Mutating a nanobody against an O-methyltransferase

The target is an O-methyltransferase from Alphaproteobacteria: MKRTGEFFAWLVCVLKPNQVVEIGSAFGVSGMYWCAGLSALRAGEFTGFEPNSAWSPYAKSNITAILKDARLIKGTFEENLAEAPDSIDLAFIDAIHTPEFVDTQLNLVLERSHKGTLIVLDDIRFSTEMSDYWLQVRDDARFSAAFEFTRRVGFLEFSG

The starting nanobody, numbered sequentially along its chain: DVQLVESGGGVVQPGGSLRLSCVASGYSLSYLSVGWYRQAPGKEREKVAHILLSGFTGYADSAKGRFTISRDESKNTVYLQMNSLRPEDTAAYYCRALLSPTLEYYWGQGTLVTVSS

The predicted pose of the binder on its target:
Amino acid sequence: MKRTGEFFAWLVCVLKPNQVVEIGSAFGVSGMYWCAGLSALRAGEFTGFEPNSAWSPYAKSNITAILKDARLIKGTFEENLAEAPDSIDLAFIDAIHTPEFVDTQLNLVLERSHKGTLIVLDDIRFSTEMSDYWLQVRDDARFSAAFEFTRRVGFLEFSG
Amino acid sequence: DVQLVESGGGVVQPGGSLRLSCVASGYSLSYLSVGWYRQAPGKEREKVAHILLSGFTGYADSAKGRFTISRDESKNTVYLQMNSLRPEDTAAYYCRALLSPTLEYYWGQGTLVTVSS
């Protein structure tokens, strides 16, 4: 996570996103890096979603220690869309690594996205099914660019 | 609620073909990721194929090259075209839908496929 997390913080500093969303915050480790980038910029907002009640308090504590106004929503993204920003600049999808859940979350994110929104998919090779999904989505006409970091993290730029 | 009704099962000889249908009601296919599963006697239920909200498809190794999943949104129906059937394809076949707003799974009642000489 350290190298990947440092890359996430760097991406935030370069892209300067106003609204960052994380689906599947777990204990908040990746969220801390997203928030570190936003804190360094002194701009932008973070909203994370984590339904696991044993994990979400730790995620909230970890991210708010770095970015005071960061939000951690206890629940799934799909059932708490009212808590999501209306226009997403960067979304990190890192909950359940199956094509069904990832594709569902992607479509919901895109409904709240604009040209240039960056979607980040974690663990694109979690399984054979996920690898097959990634190969299909990376070539999808809805995206103007696609690339990988460390063969684990996939990036998609929404064409609008 | 989503309701799923499978049809198209039957008895065929090895090498034959069948097309299964899964008619959905309650929600449009635009809200449903649909998969086909099968369960042979004495075995656990296994995924055969899926078609996602975005239209992407996936297949189990046992189905690749022989089975094709597709959908017709105008009929709110998902199909499984099964070609080159083998005796080991004998099973009850079920469709399953994942409803995107709720993340709830819905199962059909199943349709029986028997491949025998």

All structures and binding effects described here are computed predictions, not measurements.

Q: Does His50Phe/Phe56Arg/Leu103Lys in the nanobody weaken binding?

A: Yes, greatly, the prediction says. Originally His50 and Phe56 in CDR2 rest on target Pro99 and the target's Tyr133/Gln136/Val137/Asp140 patch, respectively, while Leu103 in CDR3 meets target Thr76, Glu78 and Phe101. The mutant has no reliable pose. Replacing two hydrophobic side chains with charged ones may be costly, but no single mutation can be blamed.

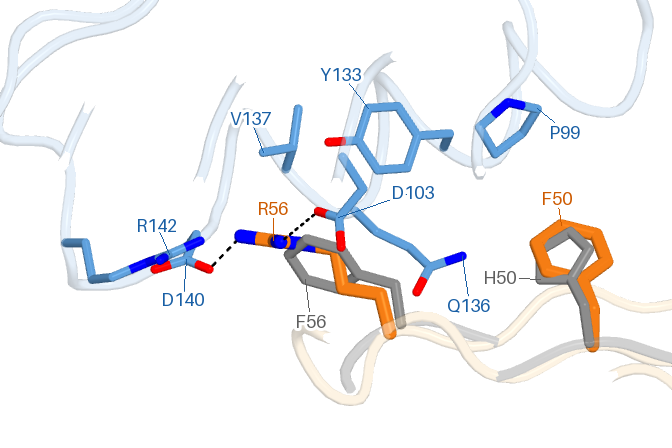
Phe56Arg and His50Phe (old side chains gray, new orange) with target Pro99, Tyr133, Gln136 and Val137 (blue). Each close-up shows one of several predicted models, with close polar atoms joined by dashes; a bond that most other predictions lack is treated as absent in the text.

Q: Does Ser33Val reduce affinity for the target?

A: Yes, it reduces predicted affinity. Ser33 in CDR1 only grazes target Glu100 and Thr104. Valine packs against Glu100, but binder Leu98 loses that contact, and binder Leu53 loses its backbone hydrogen bond to target Asp103. The branched side chain may crowd its neighbors.

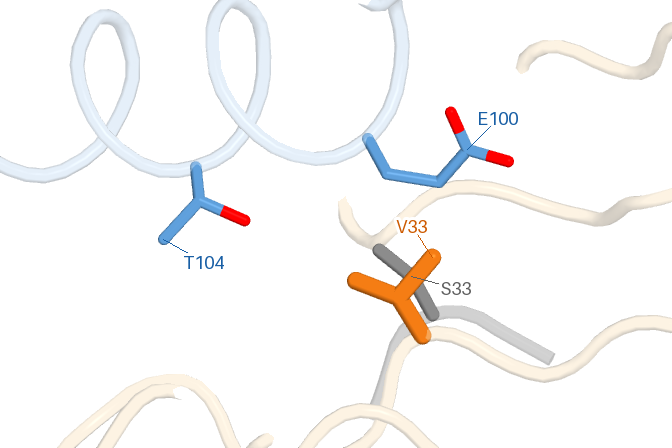
Ser33Val with target Glu100 and Thr104.

Q: Is Leu52Phe positive, negative or null for affinity?

A: Strongly negative, as predicted by the model. Leu52 in CDR2 nestles among target Pro99, Glu100, Asp103 and Tyr133. With phenylalanine, no convincing complex emerges, suggesting that the ring is too bulky.

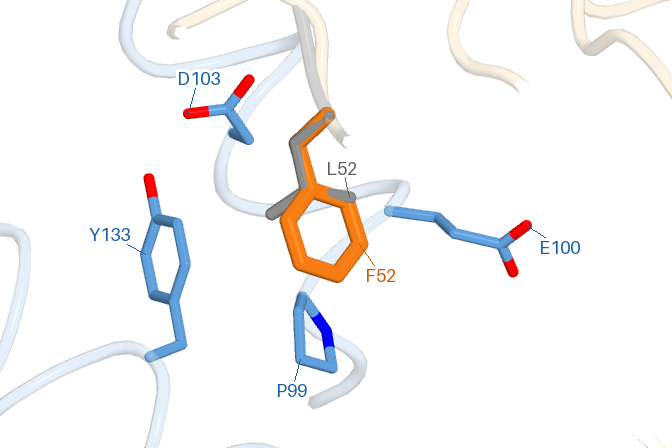
Leu52Phe with target Pro99, Glu100, Asp103 and Tyr133.

Q: Does the Ser100Thr design bind less or more avidly than the incumbent, the best design so far?

A: About equally avidly, by prediction. Ser100 in CDR3 brushes target Glu78 and Thr104. Threonine, with its extra methyl group, settles against Thr104 without evident benefit. The starting nanobody remains the incumbent.

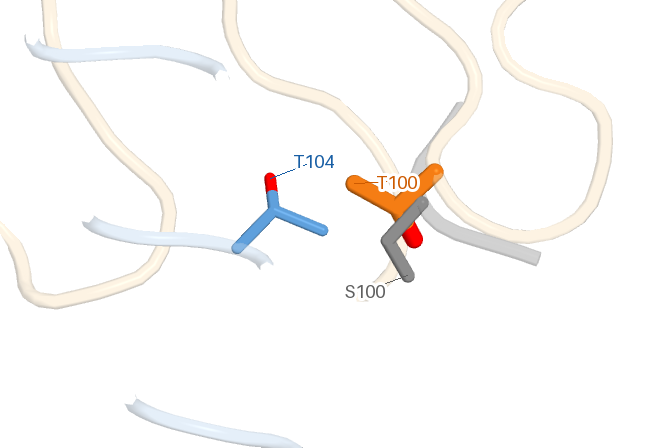
Ser100Thr with target Thr104.

Q: Does Ser33Ala/Leu53Val/Pro101Trp weaken binding?

A: No, it strengthens predicted binding, and all three mutations carry forward. Ala33 packs against target Glu100, and unlike valine there, leaves position 53's backbone bond to target Asp103 intact. Val53 touches target Asn107, where leucine touches Thr104. Trp101, like proline, only skims target Glu78 and Glu79. Their contributions cannot be separated.

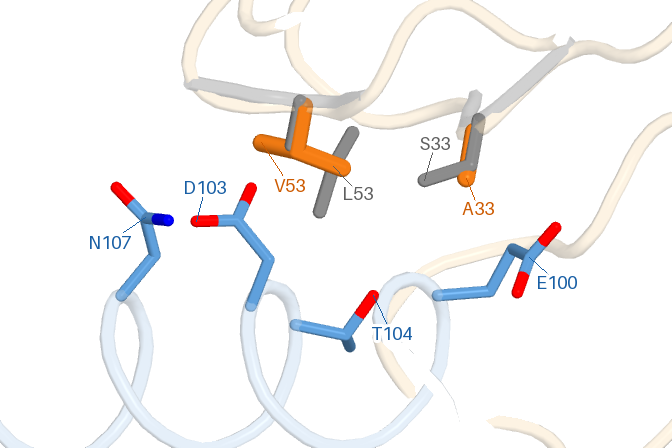
Leu53Val and Ser33Ala with target Glu100, Asp103, Thr104 and Asn107.

Q: Does Phe56His/Arg96Gly reduce affinity?

A: Yes, computed affinity falls below the incumbent's. His56 hydrogen-bonds to target Asp140 but gives up phenylalanine's packing on Tyr133 and Val137. Gly96 removes a salt bridge to target Glu100, and binder Ser54 loses hydrogen bonds to target Asn107 and Arg142. A polar ring may suit the patch poorly, though either mutation could contribute.

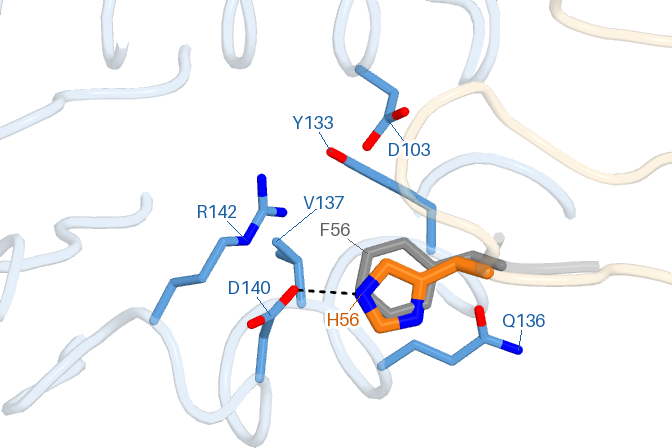
Phe56His with target Tyr133, Gln136, Val137 and Asp140.

Q: How does Ser54Tyr rate for affinity: positive, negative or null?

A: Negative, the prediction suggests. Ser54 in CDR2 hydrogen-bonds to target Asp103, Asn107 and Arg142. Tyrosine merely leans on the latter two, and binder Val53 loses its backbone bond to target Asp103. Tyrosine's hydroxyl probably sits too far out to replace serine's.

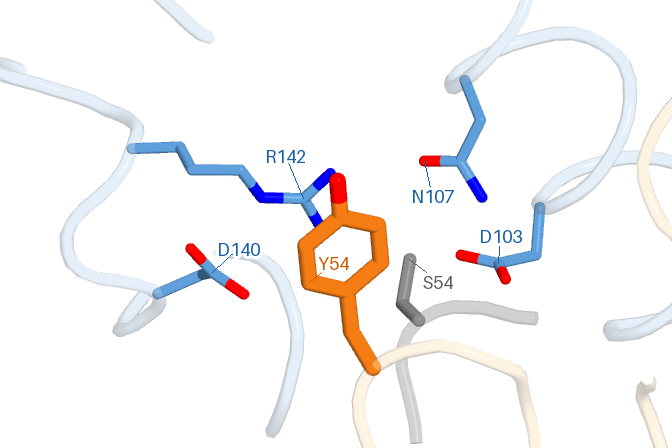
Ser54Tyr with target Asp103, Asn107 and Arg142.

Q: Does the Phe56Thr/Leu103Tyr design bind less or more avidly than the incumbent?

A: Far less avidly, as modelled. Of phenylalanine's target partners, Thr56 keeps only Gln136, and binder Ser54 again loses its bonds to target Asn107 and Arg142. Tyr103 retains leucine's contacts with target Thr76 and Phe101, so suspicion falls on the uncovered patch, without proof.

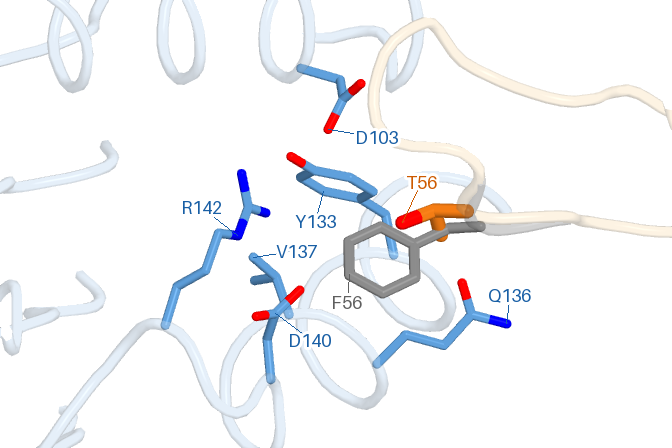
Phe56Thr with target Tyr133, Gln136, Val137 and Asp140.

Q: Does Leu52Thr weaken binding?

A: No, predicted binding looks unaffected. Threonine keeps target Pro99 and Asp103, lets go of Glu100 and Tyr133, and adds a hydrogen bond to Asp103. That bond and extra packing by binder His50 and Val53 may offset the loss. The incumbent stays.

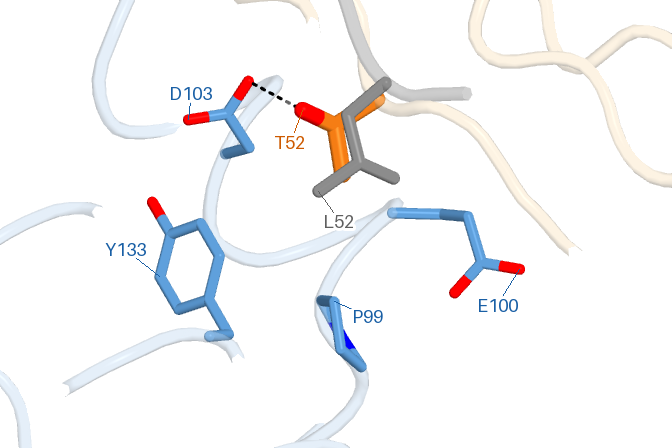
Leu52Thr with target Pro99, Glu100, Asp103 and Tyr133.

Q: Does Leu52Val reduce affinity?

A: No, it leaves expected affinity about as it is. Valine falls short of target Tyr133 but still meets Pro99, Glu100 and Asp103. A compact, uncharged side chain apparently suffices, and Leu52 is retained.

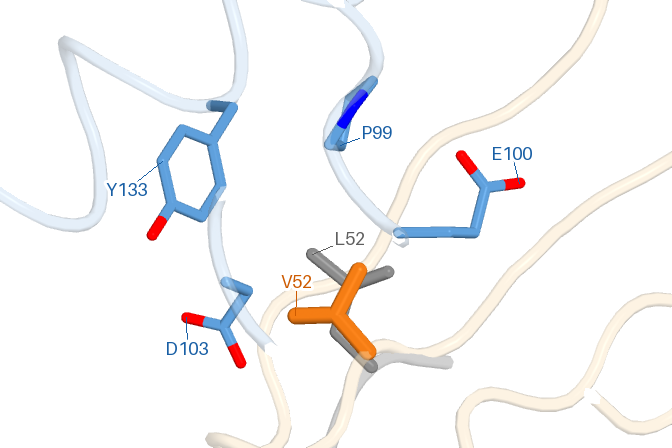
Leu52Val with target Pro99, Glu100, Asp103 and Tyr133.

Q: Is Leu52Glu positive, negative or null for affinity?

A: Strongly negative, by prediction. The mutant cannot be placed reliably, so its contacts are unknown. A carboxylate in leucine's place would face target Glu100 and Asp103, making charge repulsion a likely cause.

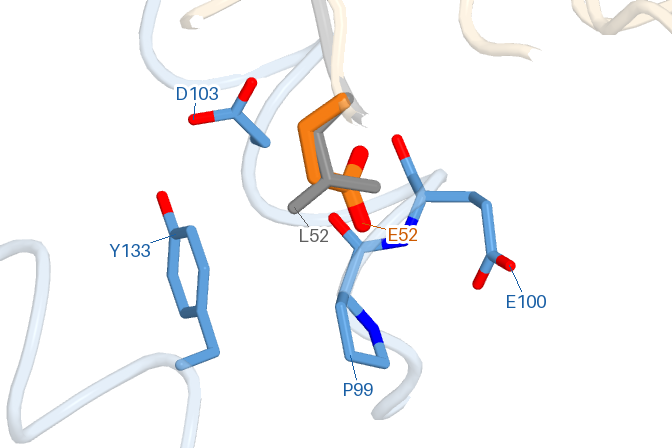
Leu52Glu, laid onto the incumbent's pose, with target Pro99, Glu100, Asp103 and Tyr133.

Q: Does the Leu52His design bind less or more avidly than the incumbent?

A: Far less avidly, in the model. No trustworthy pose shows what replaces leucine's packing. As with phenylalanine, a rigid ring seems not to fit a space that accepts leucine, valine and threonine.

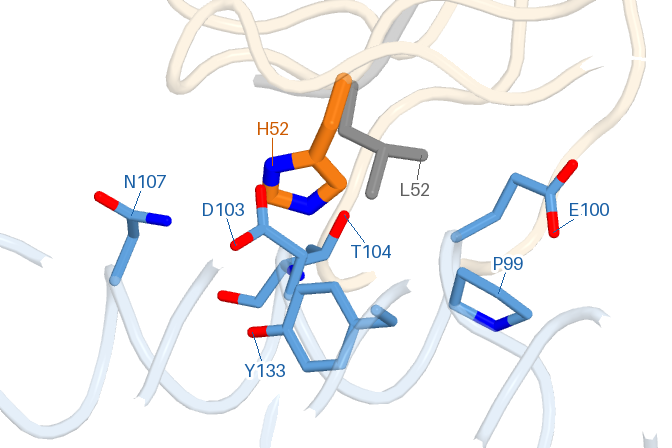
Leu52His, laid onto the incumbent's pose, with target Pro99, Glu100, Asp103 and Tyr133.

Q: Does Arg96Asn/Thr102Asn weaken binding?

A: No, predicted binding strengthens, and both CDR3 mutations join the incumbent. Asn96 abandons arginine's salt bridge to target Glu100, while Asn102, like threonine, hardly reaches target Glu78 and Glu79. These contacts do not explain the gain. The loop may settle differently, since binder Trp101 now lies against target Leu81 and Leu108.

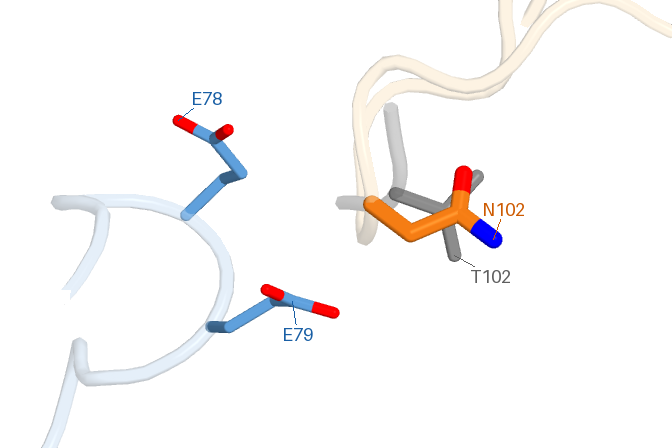
Thr102Asn with target Glu78 and Glu79.

Q: Does Phe56Ile/Thr57Gln/Leu103Tyr reduce affinity?

A: Yes, computed affinity drops sharply. Ile56 keeps target Tyr133, Gln136 and Val137 but misses Asp140, and Gln57 preserves threonine's backbone bond to target Gln136. Tyr103 leaves target Thr104 and gains hydrogen bonds to Glu78 and Gln105. Binder Ser54 again loses its bonds to target Asn107 and Arg142, hinting that Phe56 supports them, although its role is not isolated.

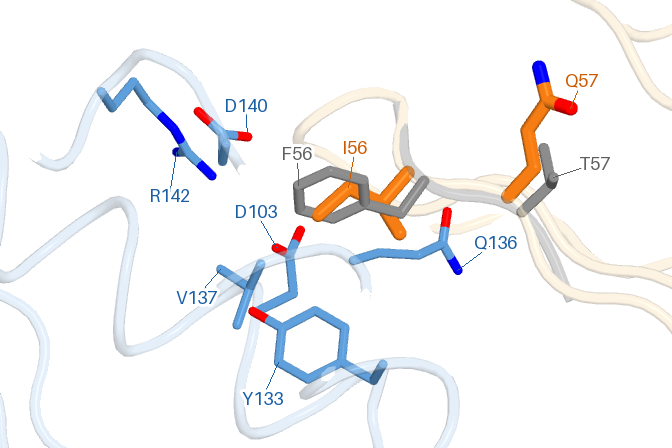
Phe56Ile and Thr57Gln with target Tyr133, Gln136, Val137 and Asp140.

Q: How does Trp101His/Leu103Val/Tyr105Leu rate for affinity: positive, negative or null?

A: Negative, as modelled. His101 forfeits tryptophan's packing on target Leu81 and Leu108. Val103 keeps target Glu78 and Phe101 but loses Thr104 and Gln105, and Leu105 lacks tyrosine's contact with target Phe101. Together, the smaller side chains probably cover too little surface.

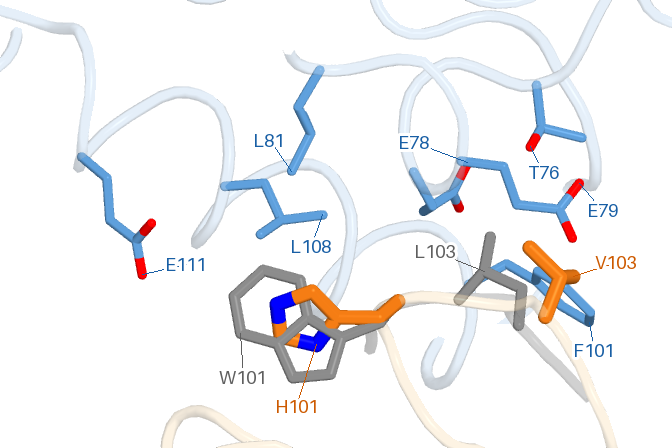
Leu103Val and Trp101His with target Glu78, Leu81, Phe101 and Leu108.

Q: Does the Val34Met design bind less or more avidly than the incumbent?

A: More avidly, by prediction, so Met34 is kept. Neither side chain at this CDR1 position touches the target steadily, so contacts leave the gain unexplained. An indirect effect on loop shape is possible.

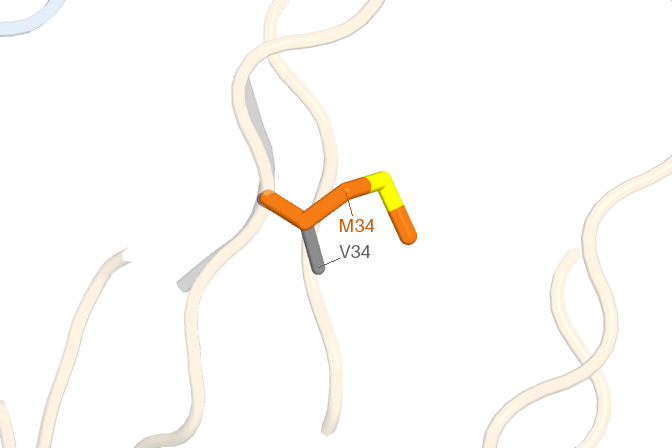
Val34Met, with no target residue near enough to draw.

The best design carries Ser33Ala/Val34Met/Leu53Val/Arg96Asn/Pro101Trp/Thr102Asn and is predicted to bind far better than the starting nanobody: DVQLVESGGGVVQPGGSLRLSCVASGYSLSYLAMGWYRQAPGKEREKVAHILVSGFTGYADSAKGRFTISRDESKNTVYLQMNSLRPEDTAAYYCNALLSWNLEYYWGQGTLVTVSS

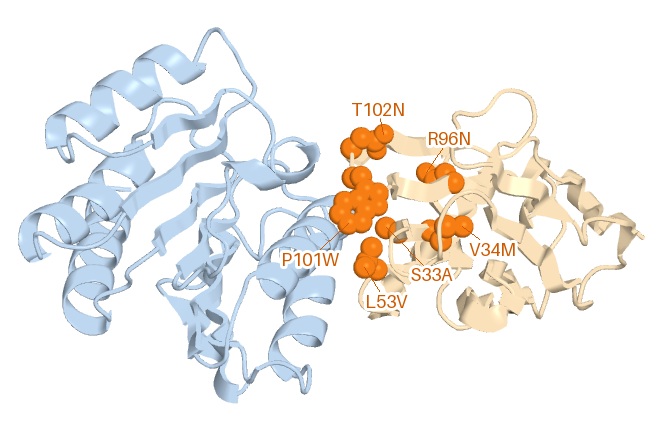
The final complex, with the target pale blue, the binder pale orange and mutated side chains as orange spheres.

For this largely helical, acidic site, the predictions favor a binder anchored by CDR2. They prefer a compact, uncharged residue at 52, a small hydrogen-bonding serine at 54, and phenylalanine at 56 over target Tyr133 and Val137. Backbone bonds run from binder positions 53 and 54 to target Asp103, and from 57 to target Gln136. Framework Lys47 pairs with target Glu100 and Glu129.

In CDR3, the predictions favor large hydrophobic side chains: Trp101 against target Leu81 and Leu108, and binder Leu103 and Tyr105 against target Phe101. Binder Met34 is favored individually, while Ala33, Val53, Trp101, Asn96 and Asn102 are supported only in combination. The binder changes to avoid are rings or negative charge at 52, valine at 33, a bulky residue at 54 and, judging from combined mutations, replacing Phe56 or shrinking the CDR3 contact residues.